# Exploring a nanobody interface with TusA

The target is the sulfurtransferase TusA from Thermaceae.

Target sequence: MANVPTPDAVLEATEAAGYEGAICATLTPLIRRRLDDLASGQVLEIRTDDQSARLDVPSWCRLSGNPLVATLEEGPLIRFLIRKK

Starting nanobody, numbered sequentially along the chain: QVQLQESGGGLVQAGGSLRLSCAASGRSFSDYTIGWFRQAPGKEREFVATVRFSGGYEVYADFVKGRFTLSRDNAKNMVYLQMNSLKPEDTAVYYCGAGDPYFQSRNEKGYDYWGQGTQVTVSS

Computed backbone of the complex, before any changes:
Amino acid sequence: MANVPTPDAVLEATEAAGYEGAICATLTPLIRRRLDDLASGQVLEIRTDDQSARLDVPSWCRLSGNPLVATLEEGPLIRFLIRKK
Amino acid sequence: QVQLQESGGGLVQAGGSLRLSCAASGRSFSDYTIGWFRQAPGKEREFVATVRFSGGYEVYADFVKGRFTLSRDNAKNMVYLQMNSLKPEDTAVYYCGAGDPYFQSRNEKGYDYWGQGTQVTVSS
């Protein structure tokens, strides 16, 4: 049974938190920016309630070479855990 | 621009308690994520605890679990770190940092503004 890694940082990009940039089209530049704050092998958690992210974030992870190590969903909330390459 | 000042440090015997305070001027803490870090001589700055304004979500370093508690007083624009069951290895300068209200990090690079630090010394 695989455990979900504890993130080294969390980006709360949800409407519930008042985040204005929670629109799917702007999320991946923000992910790139925050991964730059981390060292190789560290984990960033992205929290979003934008349903378009279900396609956009995994695609970005594949293209950028930063592994998507977990996706967790609870209602409209999606949590992506991305390991910095 | 926010200016931060830590206070509440001092000399305490092992097993004792201290409450550190982080005061902000210029801006409300509600505009920031606040992190506590510490630095012992000859070591790098080490993550202690962080709290995000929205939701009050608190994260603690593994070594701290059960001994330190974050709290906030938004009316006084203060964040507190209650430190109990102190050990000699907790001896360090403690710093508070402020960063993006939507980004909570165990890494010091996630914080843009820092106080000058307050010394905590735990004697055996």
């Amino acid at each position: 049974m695989a455990n979900v890694p504890t993130p080294d940082a969390v980006l709360e990009a949800t409407e519930a938190a008042g985040y204005e940039g929670a629109i799917c089209a702007t999320l991946t530049p923000l992910i790139r920016r925050r991964l730059d704050d981390l060292a190789s092998g560290q984990v960033l958690e992205i929290r979003t309630d934008d349903q378009s992210a279900r396609l956009d974030v995994p695609s970005w992870c594949r293209l950028s070479g930063n592994p998507l190590v977990a996706t967790l969903e609870e209602g409209p909330l999606i949590r992506f855990l991305i390991r910095k390459k | 621009q926010v200016q931060l000042q830590e206070s509440g440090g001092g000399l305490v015997q092992a097993g004792g308690s201290l409450r550190l305070s982080c005061a902000a001027s210029g801006r409300s803490f509600s505009d920031y994520t606040i992190g506590w870090f510490r630095q012992a001589p000859g070591k790098e700055r080490e993550f202690v605890a962080t709290v995000r304004f929205s939701g009050g979500y608190e994260v603690y370093a593994d070594f701290v679990k059960g001994r330190f508690t974050l709290s906030r007083d938004n009316a006084k624009n203060m964040v507190y770190l209650q430190m109990n069951s102190l050990k000699p290895e907790d001896t360090a300068v403690y710093y508070c940092g402020a960063g993006d209200p939507y980004f909570q990090s165990r890494n010091e690079k996630g914080y843009d503004y820092w106080g000058q630090g307050t010394q905590v010394t735990v004697s055996s």

All structures and binding effects described here are computed predictions, not measurements.

## CDR2 and the middle of CDR3

Problem: Would changing the binder's Arg52 to Leu, in CDR2, be expected to disrupt binding?

Solution: Yes, predicted binding weakens. Arg52 has no stable target contact here, whereas leucine rests against target Glu12, so the contacts do not explain the loss. The starting design remains the baseline, the best design so far and the parent of the next variant.

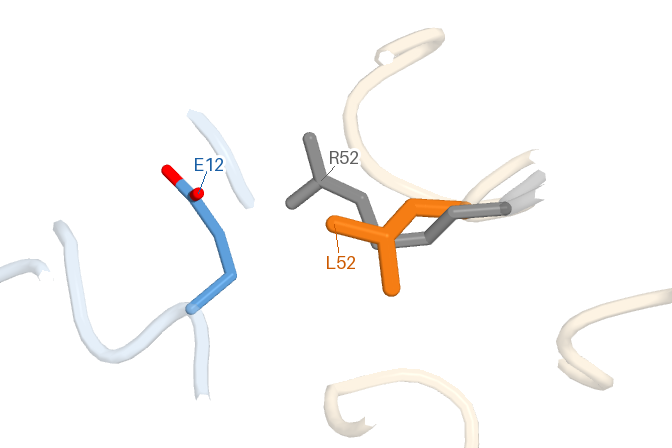
Arg52 to Leu beside target Glu12, with the old side chain gray, the new one orange and the target blue. Dashes in these pictures mark polar contacts in a single prediction; the text goes by what most predictions agree on, which may be fewer bonds.

Problem: Is the Phe103 to Val variant, in the binder's CDR3, likely to gain or lose affinity?

Solution: It is likely to lose affinity. Phenylalanine lies across target Ala9, Val10, Leu11 and Arg34, but valine reaches only the last two. Contacts appear elsewhere, with target Arg47, Ala9 and Asp37, yet they apparently cannot replace a broad ring on this largely nonpolar patch. Phe103 stays.

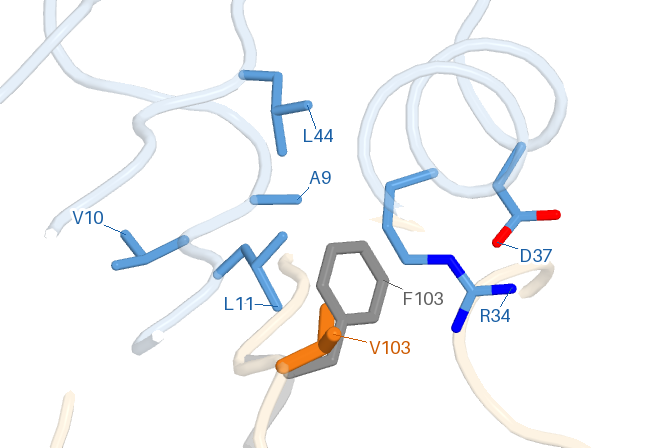
Phe103 to Val, with target Ala9, Val10, Leu11 and Arg34.

Problem: Claim: the Ser54 to Val variant, in CDR2, is a better predicted binder than the baseline. Agree or disagree?

Solution: Agree, it is predicted to bind better. Serine makes no lasting contact, while valine meets target Ala17, and binder Lys109 settles against target Asp37. Pairing valine with alanine's methyl group plausibly buries some nonpolar surface. Val54 joins the baseline.

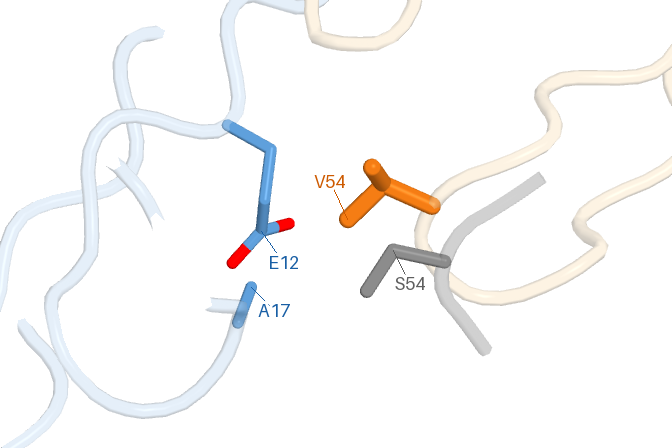
Ser54 to Val, with target Glu12 and Ala17.

Problem: Classify the predicted effect on affinity of binder Asn107 to Phe, in CDR3: enhancing, neutral or detrimental?

Solution: Strongly detrimental, by prediction. Asparagine hydrogen bonds to the backbone of target Asp37 and to target Gln42. Phenylalanine touches target Asp8, Leu38 and Gln42, but its ring cannot supply those bonds, which probably accounts for the drop. Asn107 stays.

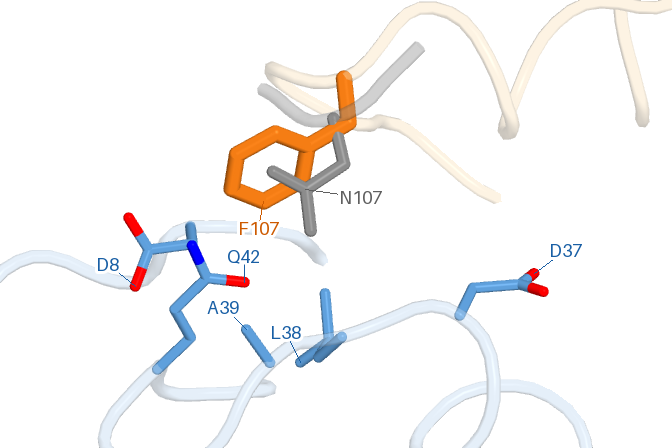
Asn107 to Phe, with target Asp8, Asp37, Leu38 and Gln42.

Problem: Claim: the Phe103 to Tyr variant and the baseline are predicted to bind about equally. True or false?

Solution: False; the variant is modelled to bind better. Both rings cover target Ala9, Val10, Leu11 and Arg34, while binder Arg52 loses some packing it had acquired against target Glu12. The added hydroxyl may suit the patch's polar edge, though no new hydrogen bond appears to explain the gain. Tyr103 is carried forward.

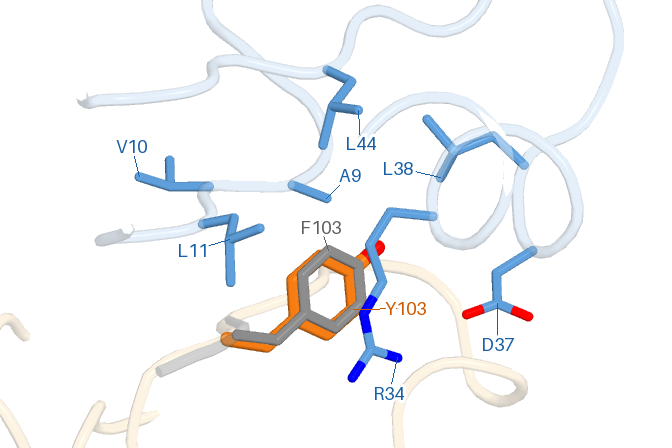
Phe103 to Tyr, with target Ala9, Val10, Leu11 and Arg34.

Problem: Would binder Tyr103 to Met be expected to disrupt binding?

Solution: Yes, predicted binding suffers badly. The variant cannot be placed reliably on the target, so its contacts are unknown. A flexible methionine may be a poor substitute for the flat ring spanning target Ala9, Val10, Leu11 and Arg34. Tyr103 stays.

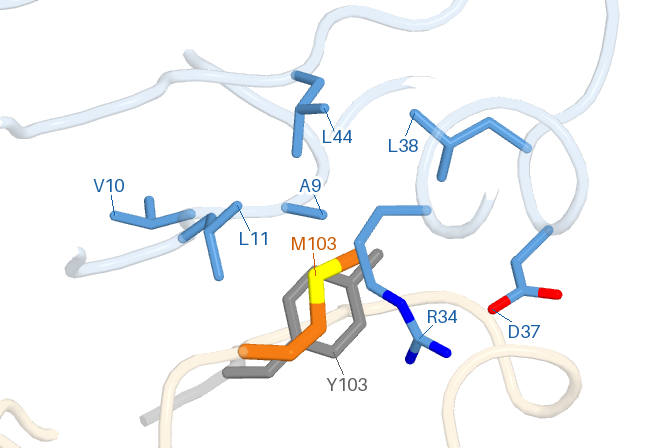
Tyr103 to Met, with target Ala9, Val10, Leu11 and Arg34.

## Around the target's Asp8 to Glu12 stretch

Problem: Assess whether the Gly55 to Thr variant, in CDR2, is likely to gain or lose affinity.

Solution: A loss is likely. Neither residue holds a target contact, but binder Tyr102 stops leaning on target Ala17. The cost may be indirect and particular to the surrounding residues. The baseline keeps Gly55.

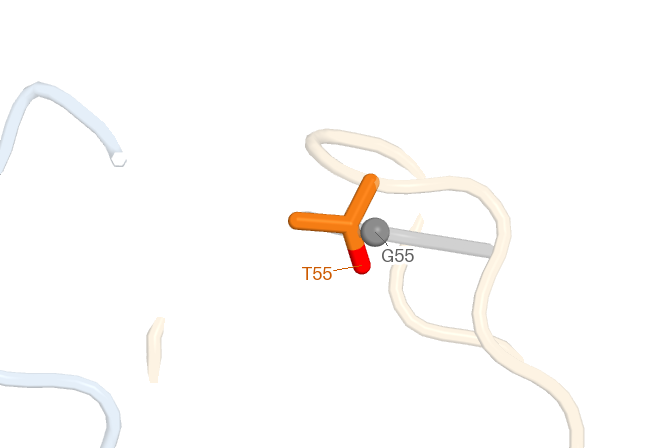
Gly55 to Thr, with no target residue near enough to draw.

Problem: Claim: the Gln104 to Val variant, in CDR3, is predicted to bind better than the baseline. Agree or disagree?

Solution: Disagree; predicted binding is worse. Both residues form a backbone-to-backbone hydrogen bond with target Val10, and binder Arg52 gains packing against target Glu12. Nothing in these contacts accounts for the decline. Gln104 stays.

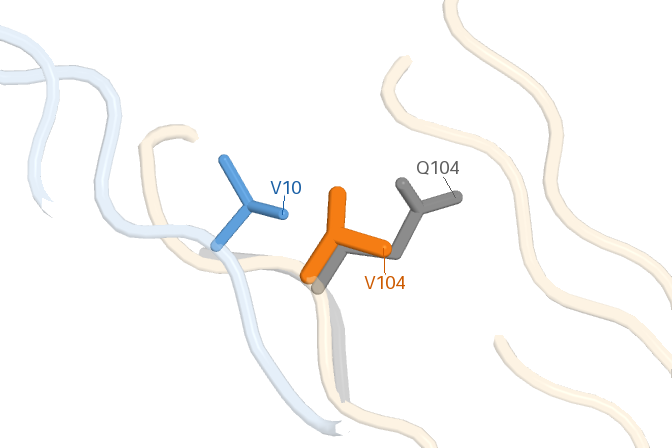
Gln104 to Val, with target Val10.

Problem: On the present baseline, is binder Arg52 to Leu predicted to be enhancing, neutral or detrimental?

Solution: Neutral, by prediction. Arg52 now forms a salt bridge with target Glu12 but also sits near the positive charge of target Arg47. Leucine only grazes that glutamate. Removing an attraction and a repulsion together may roughly cancel in this setting, unlike in the starting design. The baseline is unchanged.

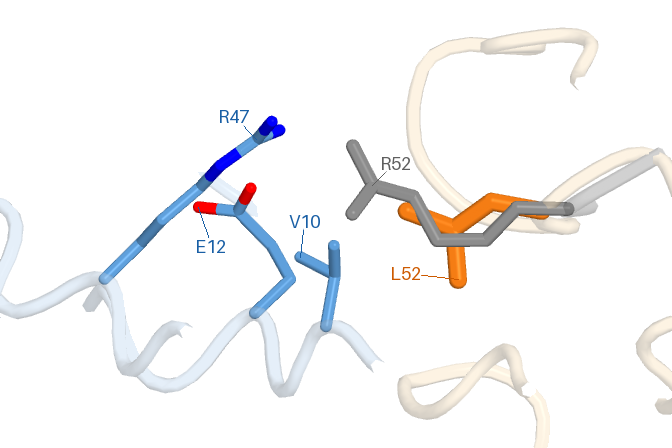
Arg52 to Leu, with target Val10, Glu12 and Arg47.

Problem: Claim: the Arg106 to Ser variant, in CDR3, matches the baseline in predicted binding. True or false?

Solution: False; the variant is computed to bind worse. Serine keeps the main-chain hydrogen bond with target Asp8 and adds another to that residue's backbone, but loses arginine's packing against it. A long, positive side chain probably suits this acidic spot better. Arg106 stays.

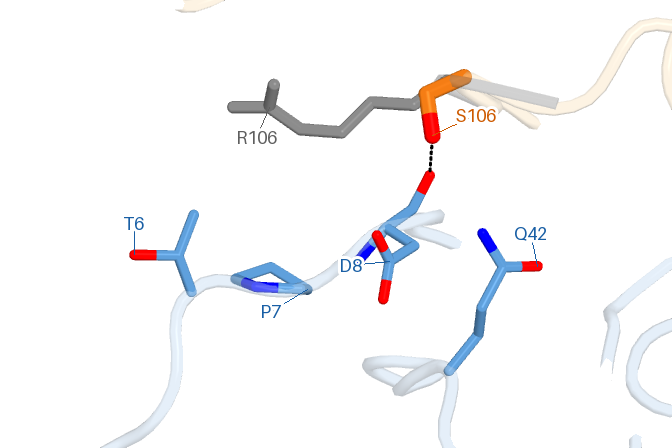
Arg106 to Ser, with target Thr6, Pro7, Asp8 and Gln42.

Problem: Would combining Arg52 to Leu, Gly55 to Thr and Tyr102 to Arg in the binder be expected to disrupt binding?

Solution: No, it enhances predicted binding. Leu52 gives up the salt bridge with target Glu12 and escapes the like charge of target Arg47. Binder Thr55 now lies against target Glu12, and binder Val54 against target Glu12 and Ala17. In CDR3, Arg102 keeps tyrosine's hydrogen bonds to the backbone of target Glu12, Ala17 and Gly18, while shedding the ring's packing on those residues and target Tyr19.

Alone on this baseline, Leu52 is neutral and Thr55 unfavorable, and Arg102 is untested in isolation. The gain could come from the arginine or from the substitutions cooperating, so credit goes to the set. All three enter the baseline.

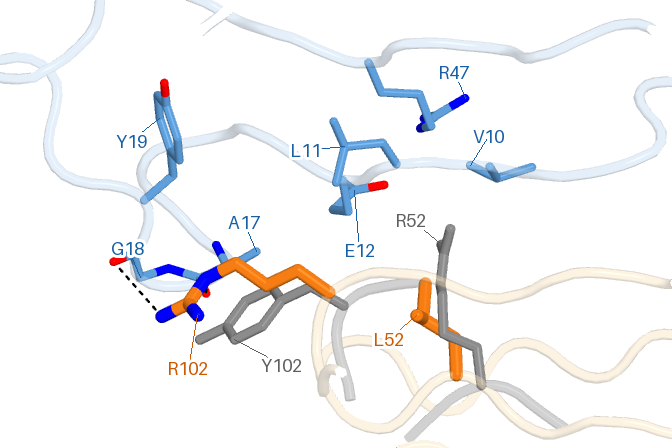
Tyr102 to Arg and Arg52 to Leu, with target Glu12, Ala17, Gly18, Tyr19 and Arg47.

Problem: Is the Gln104 to Ala variant likely to gain or lose affinity?

Solution: Likely neither; predicted affinity holds. The backbone hydrogen bond with target Val10 survives, suggesting that the main chain does the work here. Since alanine is tolerated, valine's earlier cost may reflect its branching next to the backbone. The baseline retains Gln104.

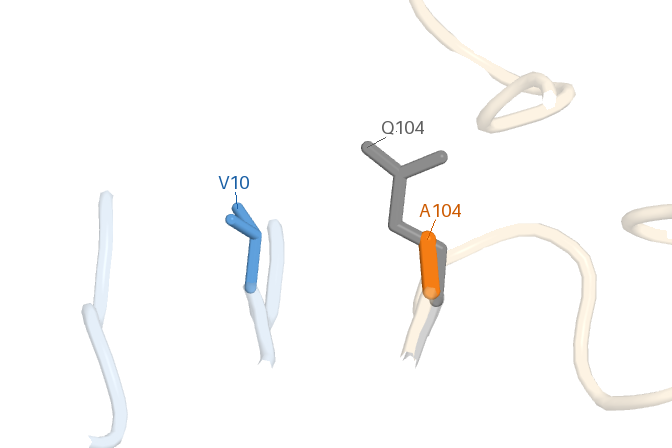
Gln104 to Ala, with target Val10.

## CDR1 and the CDR3 loop

Problem: Claim: the Ser28 to Thr variant, in CDR1, is a better predicted binder than the baseline. Agree or disagree?

Solution: Disagree; the two are predicted to be about equal. Neither residue engages the target consistently, so the extra methyl group seems to have little to act on. Ser28 stays.

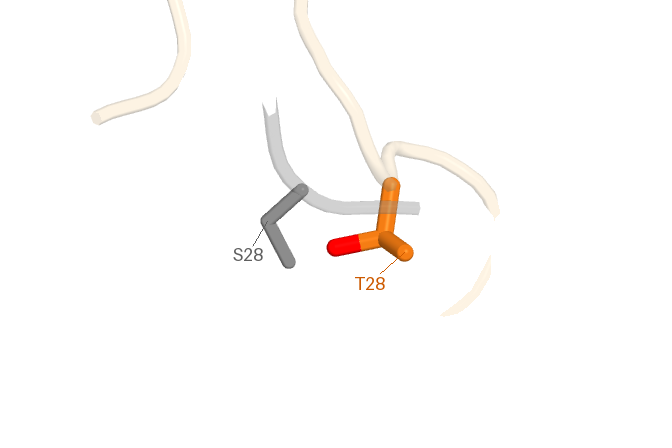
Ser28 to Thr, with the old binder overlaid on the new pose and no target residue close enough to show.

Problem: Classify the predicted effect of binder Gly110 to Ser, in CDR3: enhancing, neutral or detrimental?

Solution: Severely detrimental in the model. Glycine brushes target Asp37, whereas serine has no persistent contact. Binder Asn107 loses its hydrogen bond to target Gln42, binder Lys109 leaves target Asp37, and binder Leu52 replaces Val54 against target Glu12. Such scattered changes suggest that the loop's shape relies on glycine's small size or backbone freedom. Gly110 stays.

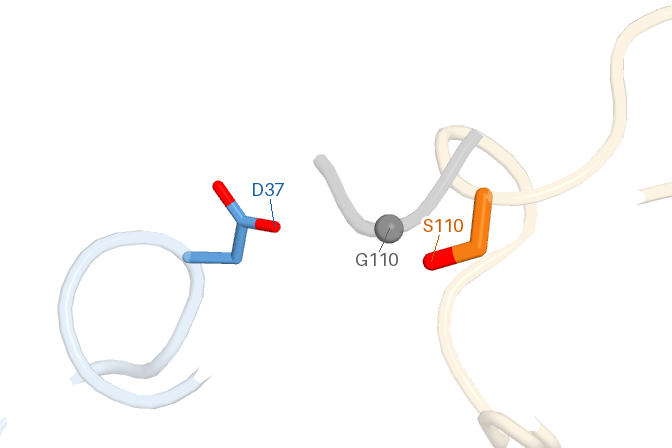
Gly110 to Ser, with target Asp37.

Problem: Claim: the Arg106 to Lys variant and the baseline are predicted to bind about equally. True or false?

Solution: True, computed binding is about the same. Lysine preserves both the backbone hydrogen bond and the packing with target Asp8. Together with the serine result, this suggests that length, positive charge or both matter more than arginine's particular tip. The baseline keeps Arg106.

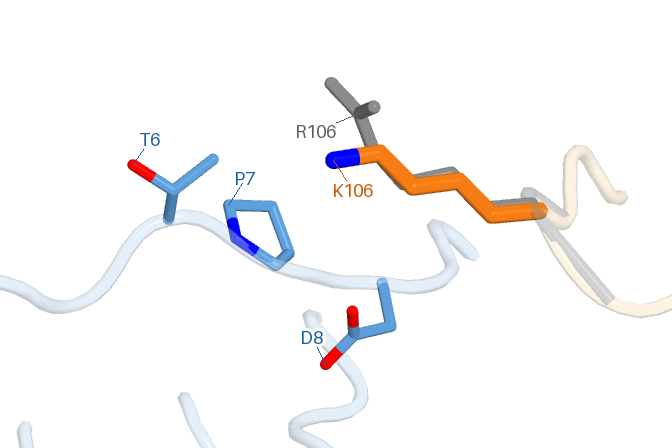
Arg106 to Lys, with target Thr6, Pro7 and Asp8.

Problem: Would binder Ile34 to Val, in CDR1, be expected to disrupt binding?

Solution: No, predicted binding looks undisturbed. Neither side chain has a regular partner on the target, and trimming one carbon is a mild change. Ile34 stays.

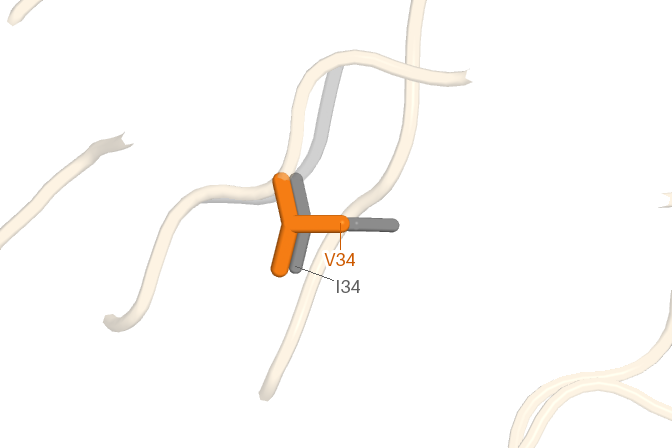
Ile34 to Val, with no target residue within drawing range.

## CDR3 between the target's strand and helix

Problem: Assess whether the Tyr103 to Lys variant is likely to gain or lose affinity.

Solution: It is likely to lose a great deal. No trustworthy bound arrangement emerges, so any explanation is tentative. Lysine removes the ring covering target Ala9, Val10 and Leu11, and would bring a positive charge near target Arg34. Tyr103 stays.

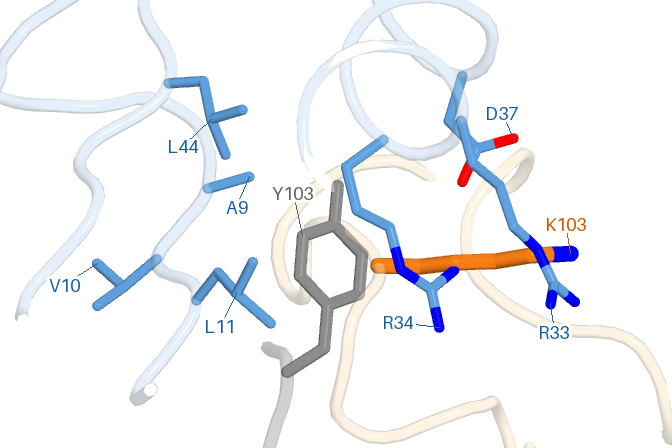
Tyr103 to Lys, overlaid on the earlier design's pose, with target Ala9, Val10, Leu11, Arg33 and Arg34.

Problem: Claim: the Ser105 to Thr variant is a better predicted binder than the baseline. Agree or disagree?

Solution: Disagree; it is predicted to bind far worse. Serine lightly touches target Asp8, Ala9 and Leu38, while threonine sits more firmly against the alanine. That does not explain so large a loss, though a branched side chain might crowd the site or strain the loop. Ser105 stays.

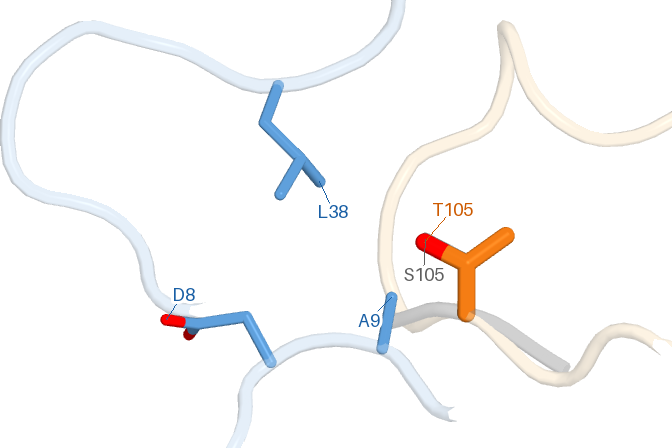
Ser105 to Thr, with target Asp8, Ala9 and Leu38.

Problem: Classify the joint predicted effect of binder Gln104 to Ala, Asn107 to Thr and Glu108 to Pro: enhancing, neutral or detrimental?

Solution: Detrimental to predicted affinity. Ala104 keeps the backbone bond with target Val10, and position 108 has no firm contact before or after. Thr107 loses asparagine's hydrogen bonds and merely skims target Asp37, Leu38 and Gln42. Elsewhere, binder Tyr57 meets target Val10, and binder Arg102 takes over from Val54 in packing against target Glu12.

Ala104 alone is neutral, so the lost bonds are a plausible cause, but their effect cannot be separated from proline's constraint on the loop. None of the three is kept.

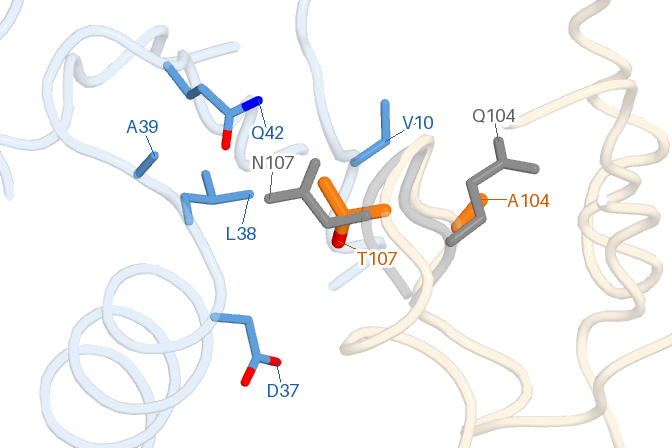
Asn107 to Thr and Gln104 to Ala, with target Val10, Asp37, Leu38 and Gln42.

## The whole interface

The best design carries Arg52 to Leu, Ser54 to Val, Gly55 to Thr, Tyr102 to Arg and Phe103 to Tyr. It is predicted to bind far better than the starting nanobody, and its interface is modelled with confidence.

Its sequence: QVQLQESGGGLVQAGGSLRLSCAASGRSFSDYTIGWFRQAPGKEREFVATVLFVTGYEVYADFVKGRFTLSRDNAKNMVYLQMNSLKPEDTAVYYCGAGDPRYQSRNEKGYDYWGQGTQVTVSS

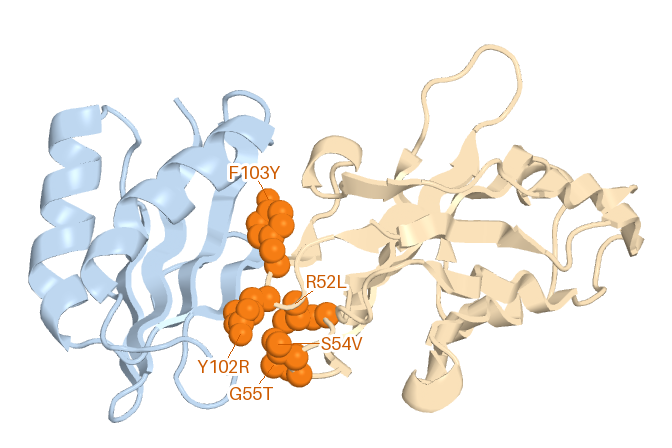
The whole complex, with the target pale blue, the binder pale orange and side chains that differ from the start as orange spheres.

The predictions favor a binder whose CDR3 follows the target's backbone, with binder positions 102, 104 and 106 hydrogen bonding to target Glu12, Val10 and Asp8, respectively. Position 103 does best with an aromatic ring, tyrosine ahead of phenylalanine, over target Ala9, Val10, Leu11 and Arg34. Position 104 accepts glutamine or alanine, and 106 prefers a long, positive side chain. Binder Asn107 supplies hydrogen bonds to target Asp37 and Gln42. Binder Asp100 forms a salt bridge with target Arg34, although no variant tests its importance.

In CDR2, the predictions favor Val54 beside target Ala17. Binder Leu52, Thr55 and Arg102 are supported only as a combination, and the conservative CDR1 substitutions make little difference.

They argue against valine, methionine or lysine at binder position 103, branching next to the backbone at 104 or 105, serine at 106 or 110, and giving up the hydrogen bonds at 107. Added contact alone is a poor guide: the favored designs keep the small Ser105 and Gly110, which probably let CDR3 hold its ring and hydrogen bonds in place.